The target was a cupin domain-containing protein from an unclassified Acaryochloris cyanobacterium. Its binding site lay mostly on beta strands, where a hydrophobic patch of isoleucine and valine was bordered by polar and aromatic side chains.

Target sequence: MFNAPMLTLEKLADSQPLPLLNQRTWGAFSILDEGARYKIKRVEVKPGHSLGLHLHYHRSEHWIVVAGIAKVTCGDQEILLSANQSSYIPRYTMHCLENPGIVPLILIEVQNGEYLQEDDIVHYQK

Starting binder, a helical minibinder of 77 residues: MSERDRRRNELLDRLLVRGDQSPETVEEALAFLDEQGILSRRLRRLGREAMRTGSFEAAALFRAYFIVAVPAADARR

The two are predicted to dock like this:
Amino acid sequence: MFNAPMLTLEKLADSQPLPLLNQRTWGAFSILDEGARYKIKRVEVKPGHSLGLHLHYHRSEHWIVVAGIAKVTCGDQEILLSANQSSYIPRYTMHCLENPGIVPLILIEVQNGEYLQEDDIVHYQK
Amino acid sequence: MSERDRRRNELLDRLLVRGDQSPETVEEALAFLDEQGILSRRLRRLGREAMRTGSFEAAALFRAYFIVAVPAADARR
């Protein structure tokens, strides 16, 4: 797999914003790069919003905060992260990303695994 | 666990858990990738940009690609 998503980012960074921004009620994300066993996203979460509690069977994730404050629930642990801090989410582990602050939360999400389609997700009430 | 796995995990801990983006740690990460034969031009440029600017976004992207460059079996940590 030869760098097609990265080439797109480099070309667009010269003169344009990031390409497709996937809008959600909690904010938005862009896919910055992907390969057979990884995906890298830039994620923006509106103040006071969260992505909801969920887990993935076939991937792990790293969340690396760029700006704002992230409230991360991972298993039974809860931690606040600020810029430059990060958290690791193992496979099959309940987790939630929340922005408890008053400015946008921006982070880089790295997914690693054998199956990275968006249907690998189990949502939990609450 | 191999010695290379321990060294990579230690670098991941410093870069991610401790938030260490010092030029020294970034250089050690680059050297490790070079020793493994998996240091790309892009990853080298991201590391240098992070060291040069101190940008949190550049540092986060460098860390993201460092994580991606490691073998999948080690990514579970």
């Amino acid at each position: 797999m030869f760098n097609a998503p990265m080439l797109t980012l480099e070309k667009l960074a010269d003169s344009q914003p990031l390409p497709l921004l996937n809008q959600r009620t909690w904010g938005a994300f862009s896919i910055l790069d992907e390969g057979a066993r990884y995906k890298i996203k830039r994620v923006e979460v509106k103040p006071g919003h969260s992505l909801g509690l969920h887990l993935h069977y076939h991937r792990s994730e790293h969340w690396i905060v760029v700006a704002g404050i992230a409230k991360v629930t991972c298993g039974d642990q809860e931690i606040l992260l600020s810029a430059n801090q990060s958290s690791y989410i193992p496979r099959y582990t309940m987790h939630c990303l929340e922005n408890p602050g008053i400015v946008p939360l921006i982070l880089i999400e790295v997914q690693n695994g054998e199956y990275l389609q968006e249907d690998d997700i189990v949502h939990y009430q609450k | 666990m191999s010695e290379r796995d321990r060294r990579r995990n230690e670098l991941l801990d410093r870069l991610l858990v401790r938030g260490d983006q010092s030029p020294e740690t970034v250089e050690e990460a680059l050297a490790f990738l070079d020793e493994q034969g998996i240091l790309s031009r892009r990853l080298r440029r991201l590391g240098r940009e992070a060291m040069r600017t101190g940008s949190f976004e550049a540092a986060a992207l460098f860390r993201a690609y460092f994580i991606v460059a490691v073998p999948a079996a080690d990514a579970r940590r």

At the start, the binder's fourth helix covered target Ile40, Ile64, Ile108 and Val110, while its first helix and the following loop reached target His62, Asn84 and Ser86. All structures and binding changes described here came from computer predictions of the interface, not from measurement. Each design added mutations to the best binder so far, called the template.

## Design 1

The binder received glutamate in place of Val17, tyrosine in place of Gln21 and glutamine in place of Arg76. Val17 had grazed target Ser86, Gln21 had rested on target Asn84, and Arg76 had no stable partner. Affinity was expected to stay about the same, and the template was kept. Tyr21 still lay against Asn84 and the other two made no lasting contact, suggesting that little had changed at the interface.

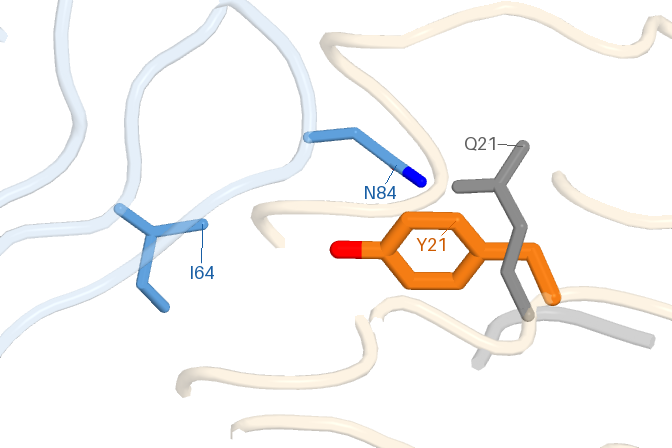
Tyrosine in place of Gln21 beside target Ile64 and Asn84, with the old side chain gray, the new one orange and target residues blue. Throughout, dashed lines are the polar contacts of just the one model drawn; the text goes by what most predictions agree on, which may be fewer bonds.

## Design 2

Helix 4 took proline in place of Ala60, which had touched target Ile64 and Ile108, and valine in place of Ala64, which had touched target Ile40. The pair was expected to reduce affinity greatly. No reliable binding arrangement emerged. Proline may have disrupted the helix, or valine may have crowded the patch.

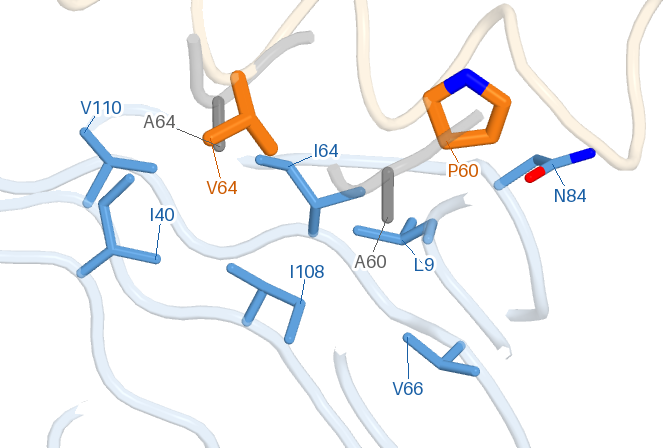
Proline in place of Ala60 and valine in place of Ala64, with target Ile40, Ile64 and Ile108.

## Design 3

Tyrosine in place of Val68 altered a helix 4 residue nestled against target Tyr38 and Ile40. This mutation alone was expected to reduce affinity sharply. The binder could not be placed with confidence, perhaps because the ring needed more room than valine had occupied.

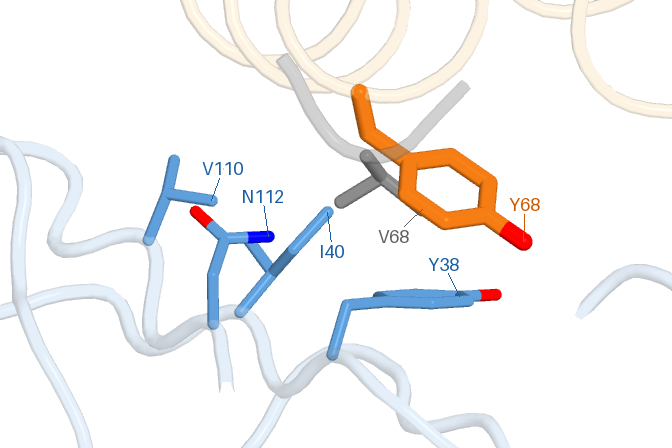
Tyrosine in place of Val68, with target Tyr38, Ile40, Val110 and Asn112.

## Design 4

Next came arginine in place of Ala60 and phenylalanine in place of Tyr65. Ala60 had faced target Ile64 and Ile108, while Tyr65 had touched target Ile40 and hydrogen-bonded to target Asp33. A large reduction in affinity was expected, and the binder's position became uncertain. Putting a bulky charge on a hydrophobic surface and removing the tyrosine hydroxyl were both plausible causes.

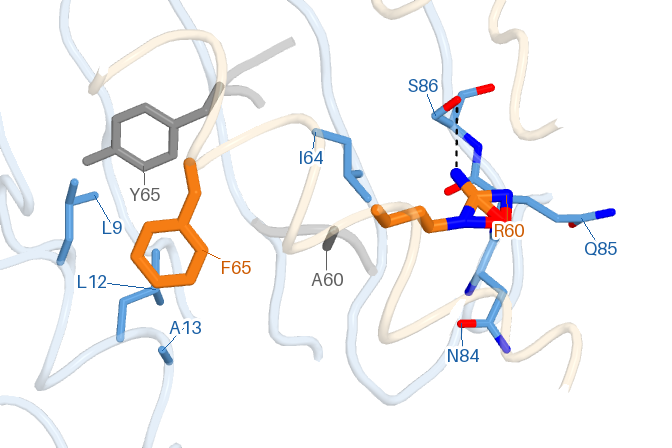
Arginine in place of Ala60 and phenylalanine in place of Tyr65, with target Leu9, Leu12, Ile64 and Asn84.

## Design 5

Helix 1 received tyrosine in place of Leu12, which had made no steady contact. This was expected to enhance affinity greatly, and the design became the template. Tyr12 lay against target His62 and hydrogen-bonded to it. The binder also shifted, and its Arg42 gained a salt bridge to target Asp33. Tyrosine's longer reach and hydroxyl probably let it engage a histidine that leucine could not.

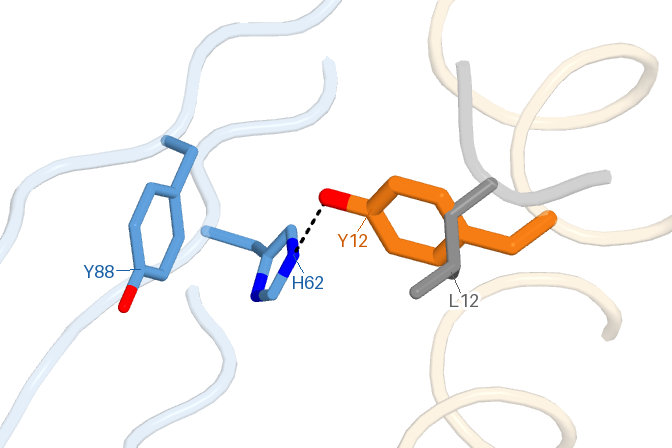
Tyrosine in place of binder Leu12, with target His62 and Tyr88.

## Design 6

This design put tyrosine in place of binder Arg42, valine in place of Ala60 and glutamate in place of Ile67. Their target partners had been, respectively, Asp33, Ile64 with Ile108, and His62 with Val110. Together the mutations were expected to reduce affinity severely. In the shifted complex, Tyr42 met target Thr8 and Leu12 and the salt bridge was gone. Val60 lost Ile108 and Glu67 lost Val110, suggesting poorer coverage of the hydrophobic patch.

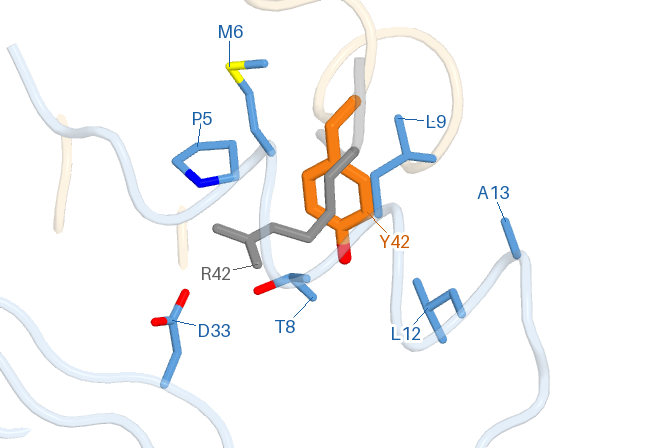
Tyrosine in place of binder Arg42, with target Thr8, Leu12 and Asp33.

## Design 7

Methionine in place of Ala64 lengthened a side chain that had sat against target Ile40. Affinity was expected to fall steeply. No dependable complex was predicted, as in the design containing valine here, so this position probably had little spare room.

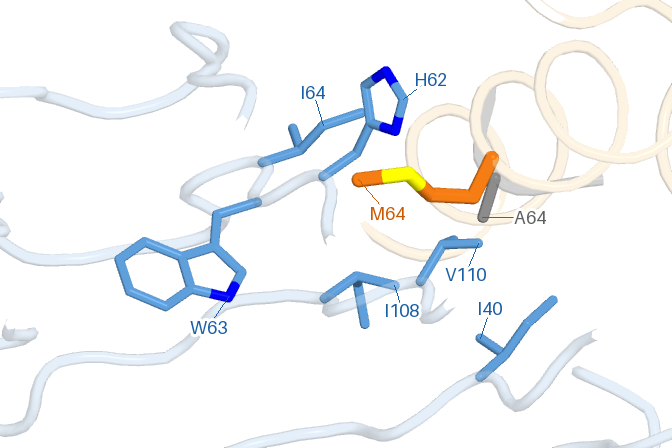
Methionine in place of Ala64, with target Ile40, His62, Ile64, Ile108 and Val110.

## Design 8

The mutations were histidine in place of Tyr12, alanine in place of Val68 and serine in place of Arg77. On the target, Tyr12 had engaged His62, Val68 had touched Tyr38 and Ile40, and Arg77 had brushed Arg91. The combination was expected to reduce affinity. The binder moved, His12 and Ser77 had no steady partners, and Ala68 kept only Tyr38. The shorter side chains likely fell short of useful contacts.

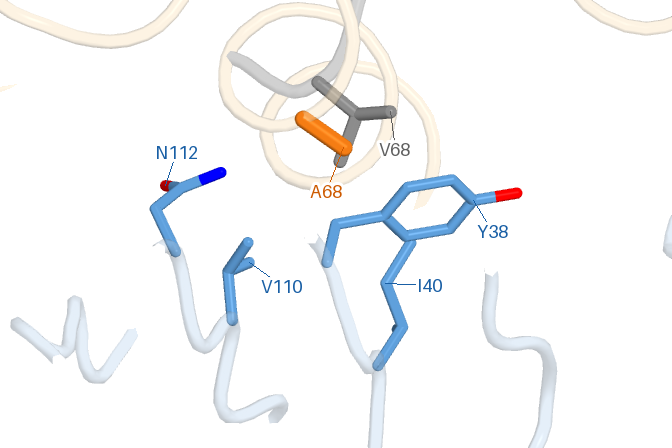
Alanine in place of Val68, with target Tyr38 and Ile40.

## Design 9

Leucine in place of Glu49 accompanied aspartate in place of Phe56 and methionine in place of Ile67. Glu49 had lacked a stable contact, Phe56 had covered target Val66, Ala83 and Asn84, and Ile67 had met target His62 and Val110. Affinity was expected to be much reduced. Met67 kept both partners, but Asp56 only skimmed the surface and Leu49 grazed target Ala13. The binder shifted, losing packing at Tyr12 and Ala60, which may have contributed.

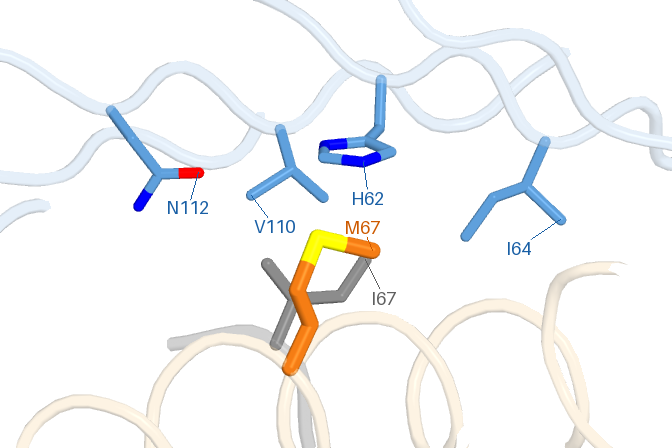
Methionine in place of Ile67, with target His62 and Val110.

## Design 10

Helix 4 received isoleucine in place of Ala60, glutamine in place of Leu61 and valine in place of Ile67. Between them, the old residues had covered target His62, Ile64, Ile108 and Val110. These changes were expected to reduce affinity greatly. Val67 retained its partners, but Ile60 and Gln61 both lost Ile108, with Gln61 bonding to the backbone of target Leu7. Binder Glu57 also lost its salt bridge to target Arg42. Added bulk and polarity may have displaced the helix.

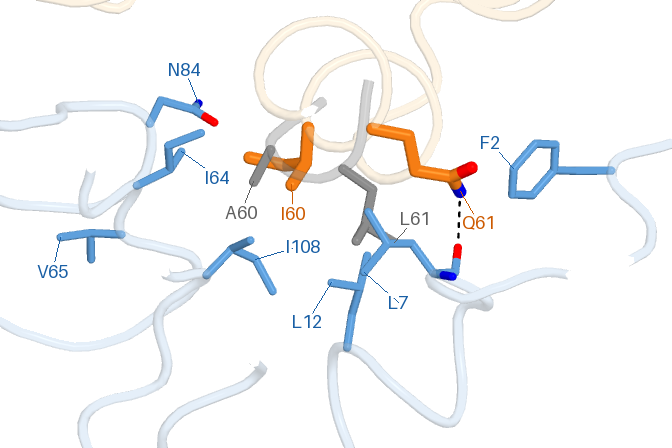
Isoleucine in place of Ala60 and glutamine in place of Leu61, with target Leu7, Ile64 and Ile108.

## Design 11

Leucine in place of Phe56 removed the ring lying on target Val66, Ala83 and Asn84. No appreciable change in affinity was expected, so the template stood. Leu56 touched all three only lightly, while binder Arg63 gained packing on Asn84 and binder Val68 lost target Ile40. The aromatic ring appeared dispensable.

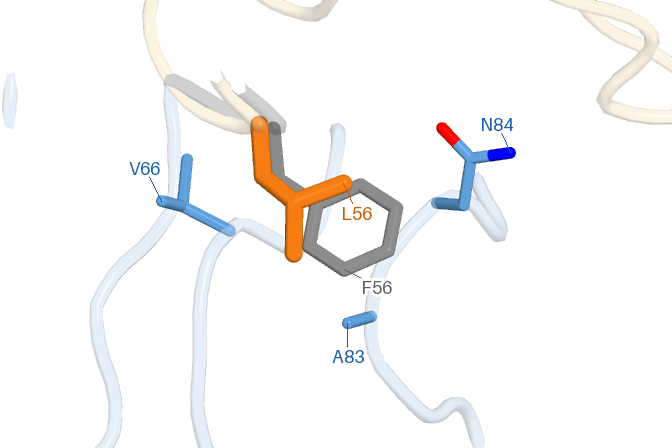
Leucine in place of Phe56, with target Val66, Ala83 and Asn84.

## Design 12

Lysine in place of Tyr12, the partner of target His62, was paired with isoleucine in place of Glu49, which had no regular partner. The expected result was a large reduction in affinity. Lys12 made no lasting contact, Ile49 only brushed target Ala13, and binder Leu16 lost target Ile64. Losing the tyrosine was the likelier cause, given Design 5.

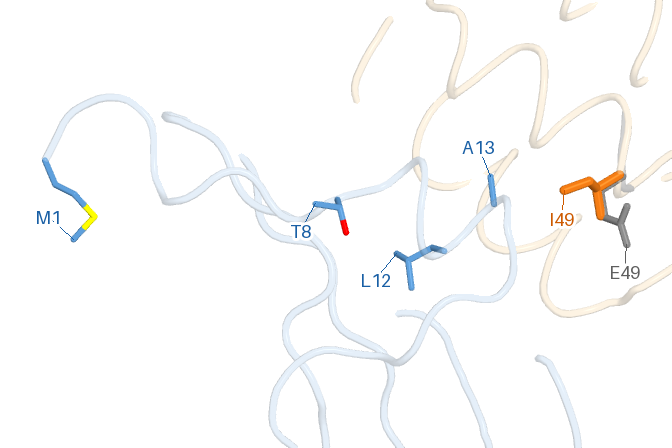
Isoleucine in place of Glu49, with target Thr8, Leu12 and Ala13.

## Design 13

Near the binder's C terminus, tyrosine in place of Arg76 changed a residue that had grazed target Arg91. Expected affinity was essentially unchanged, and the mutation was not kept. Tyr76 found no steady partner, consistent with a position outside the main interface.

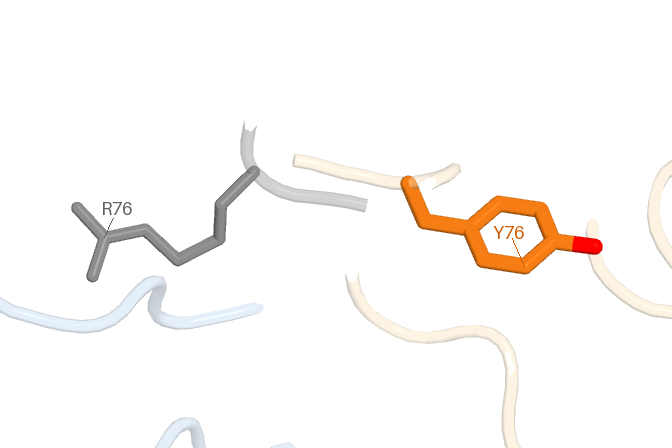
Tyrosine in place of Arg76, with the old binder overlaid on the new pose and no target residue near enough to draw.

## Design 14

Histidine in place of Arg76 altered the same glancing contact with target Arg91. Affinity was again expected to hold level, leaving the template unchanged. Although the binder shifted, His76 formed no stable contact, so this side chain probably mattered little.

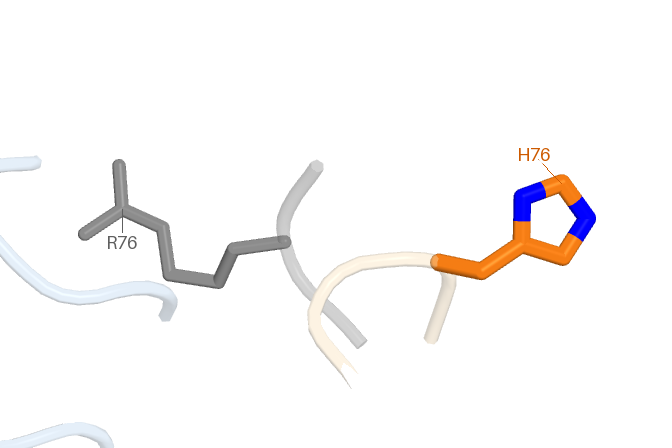
Histidine in place of Arg76, with the old binder superimposed on the new pose and no target residue within drawing range.

## Design 15

The binder took lysine in place of Gln21, lysine in place of Arg42 and asparagine in place of Phe56. On the target, Gln21 had touched Asn84, binder Arg42 had paired with Asp33, and Phe56 had covered Val66, Ala83 and Asn84. The trio was expected to enhance affinity and was carried forward.

Asn56 lay against Val66 and hydrogen-bonded to its backbone and to Asn84. Lys21 stayed on Asn84, whereas Lys42 only grazed Asp33. Binder Arg63 gained packing on Asn84, and binder Gly19 lost its backbone bond to it. An amide can both donate and accept hydrogen bonds, which may have suited this polar edge, although Asn56 was never tested alone.

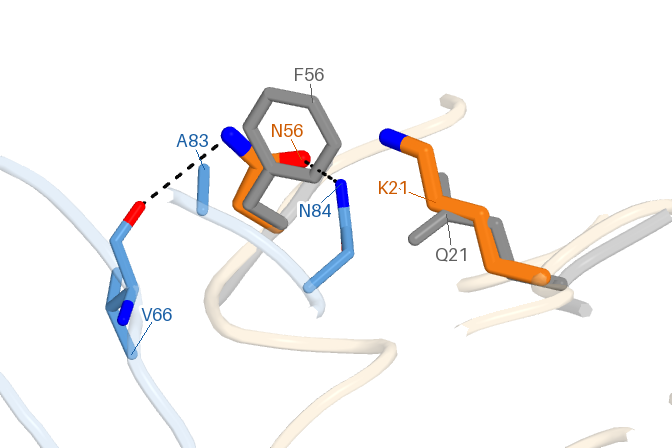
Asparagine in place of Phe56 and lysine in place of Gln21, with target Val66, Ala83 and Asn84.

## Design 16

Alanine in place of Leu43 in helix 3 came with alanine in place of Pro71 in helix 4. Neither old residue had contacted the target steadily. The pair was expected to enhance affinity, making this design the template. Ala43 had no stable partner, Ala71 brushed target Asn112, and binder Leu16 gained packing on target His62. These small changes did not clearly explain the result, though removing proline may have steadied helix 4.

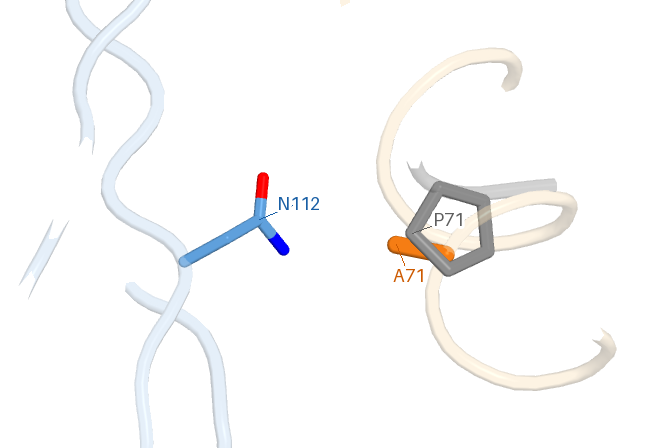
Alanine in place of Pro71, with target Asn112.

## The resulting binder and the target's preferences

Design 16 was the best overall, with predicted affinity far above that of the starting binder. It carried Tyr12, Lys21, Lys42, Ala43, Asn56 and Ala71, and its interface was modelled with confidence.

Final sequence: MSERDRRRNELYDRLLVRGDKSPETVEEALAFLDEQGILSRKARRLGREAMRTGSNEAAALFRAYFIVAVAAADARR

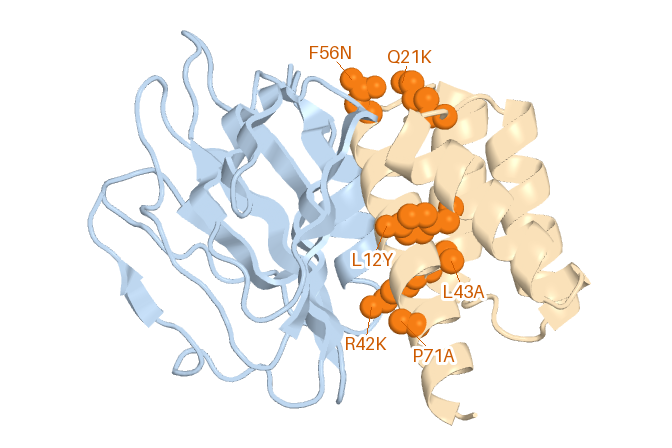
The whole final complex, with the target pale blue, the binder pale orange and side chains that differ from the start as orange spheres.

The predictions favored a helix fitted closely over the target's hydrophobic patch, with small alanines at binder positions 60 and 64 and aliphatic residues at 16, 61, 67 and 68. Tyrosine at binder position 12, engaging target His62, was the one gain traced to a single mutation.

Around that core, the favored binder matched polar groups. Tyr65 hydrogen-bonded to target Asp33, with which Lys42 formed a salt bridge in the final model. Glu57 paired with target Arg42, and Asn56 and Arg63 hydrogen-bonded to target Asn84. Binder positions 21 and 76 tolerated variety.

The predictions disfavored replacing Tyr12 or adding bulk at binder positions 64 and 68. Every design that replaced Ala60 or Ile67 also fared much worse, although each carried other mutations. Overall, they favored compact, uncharged side chains over the patch and hydrogen-bonding partners along its rim.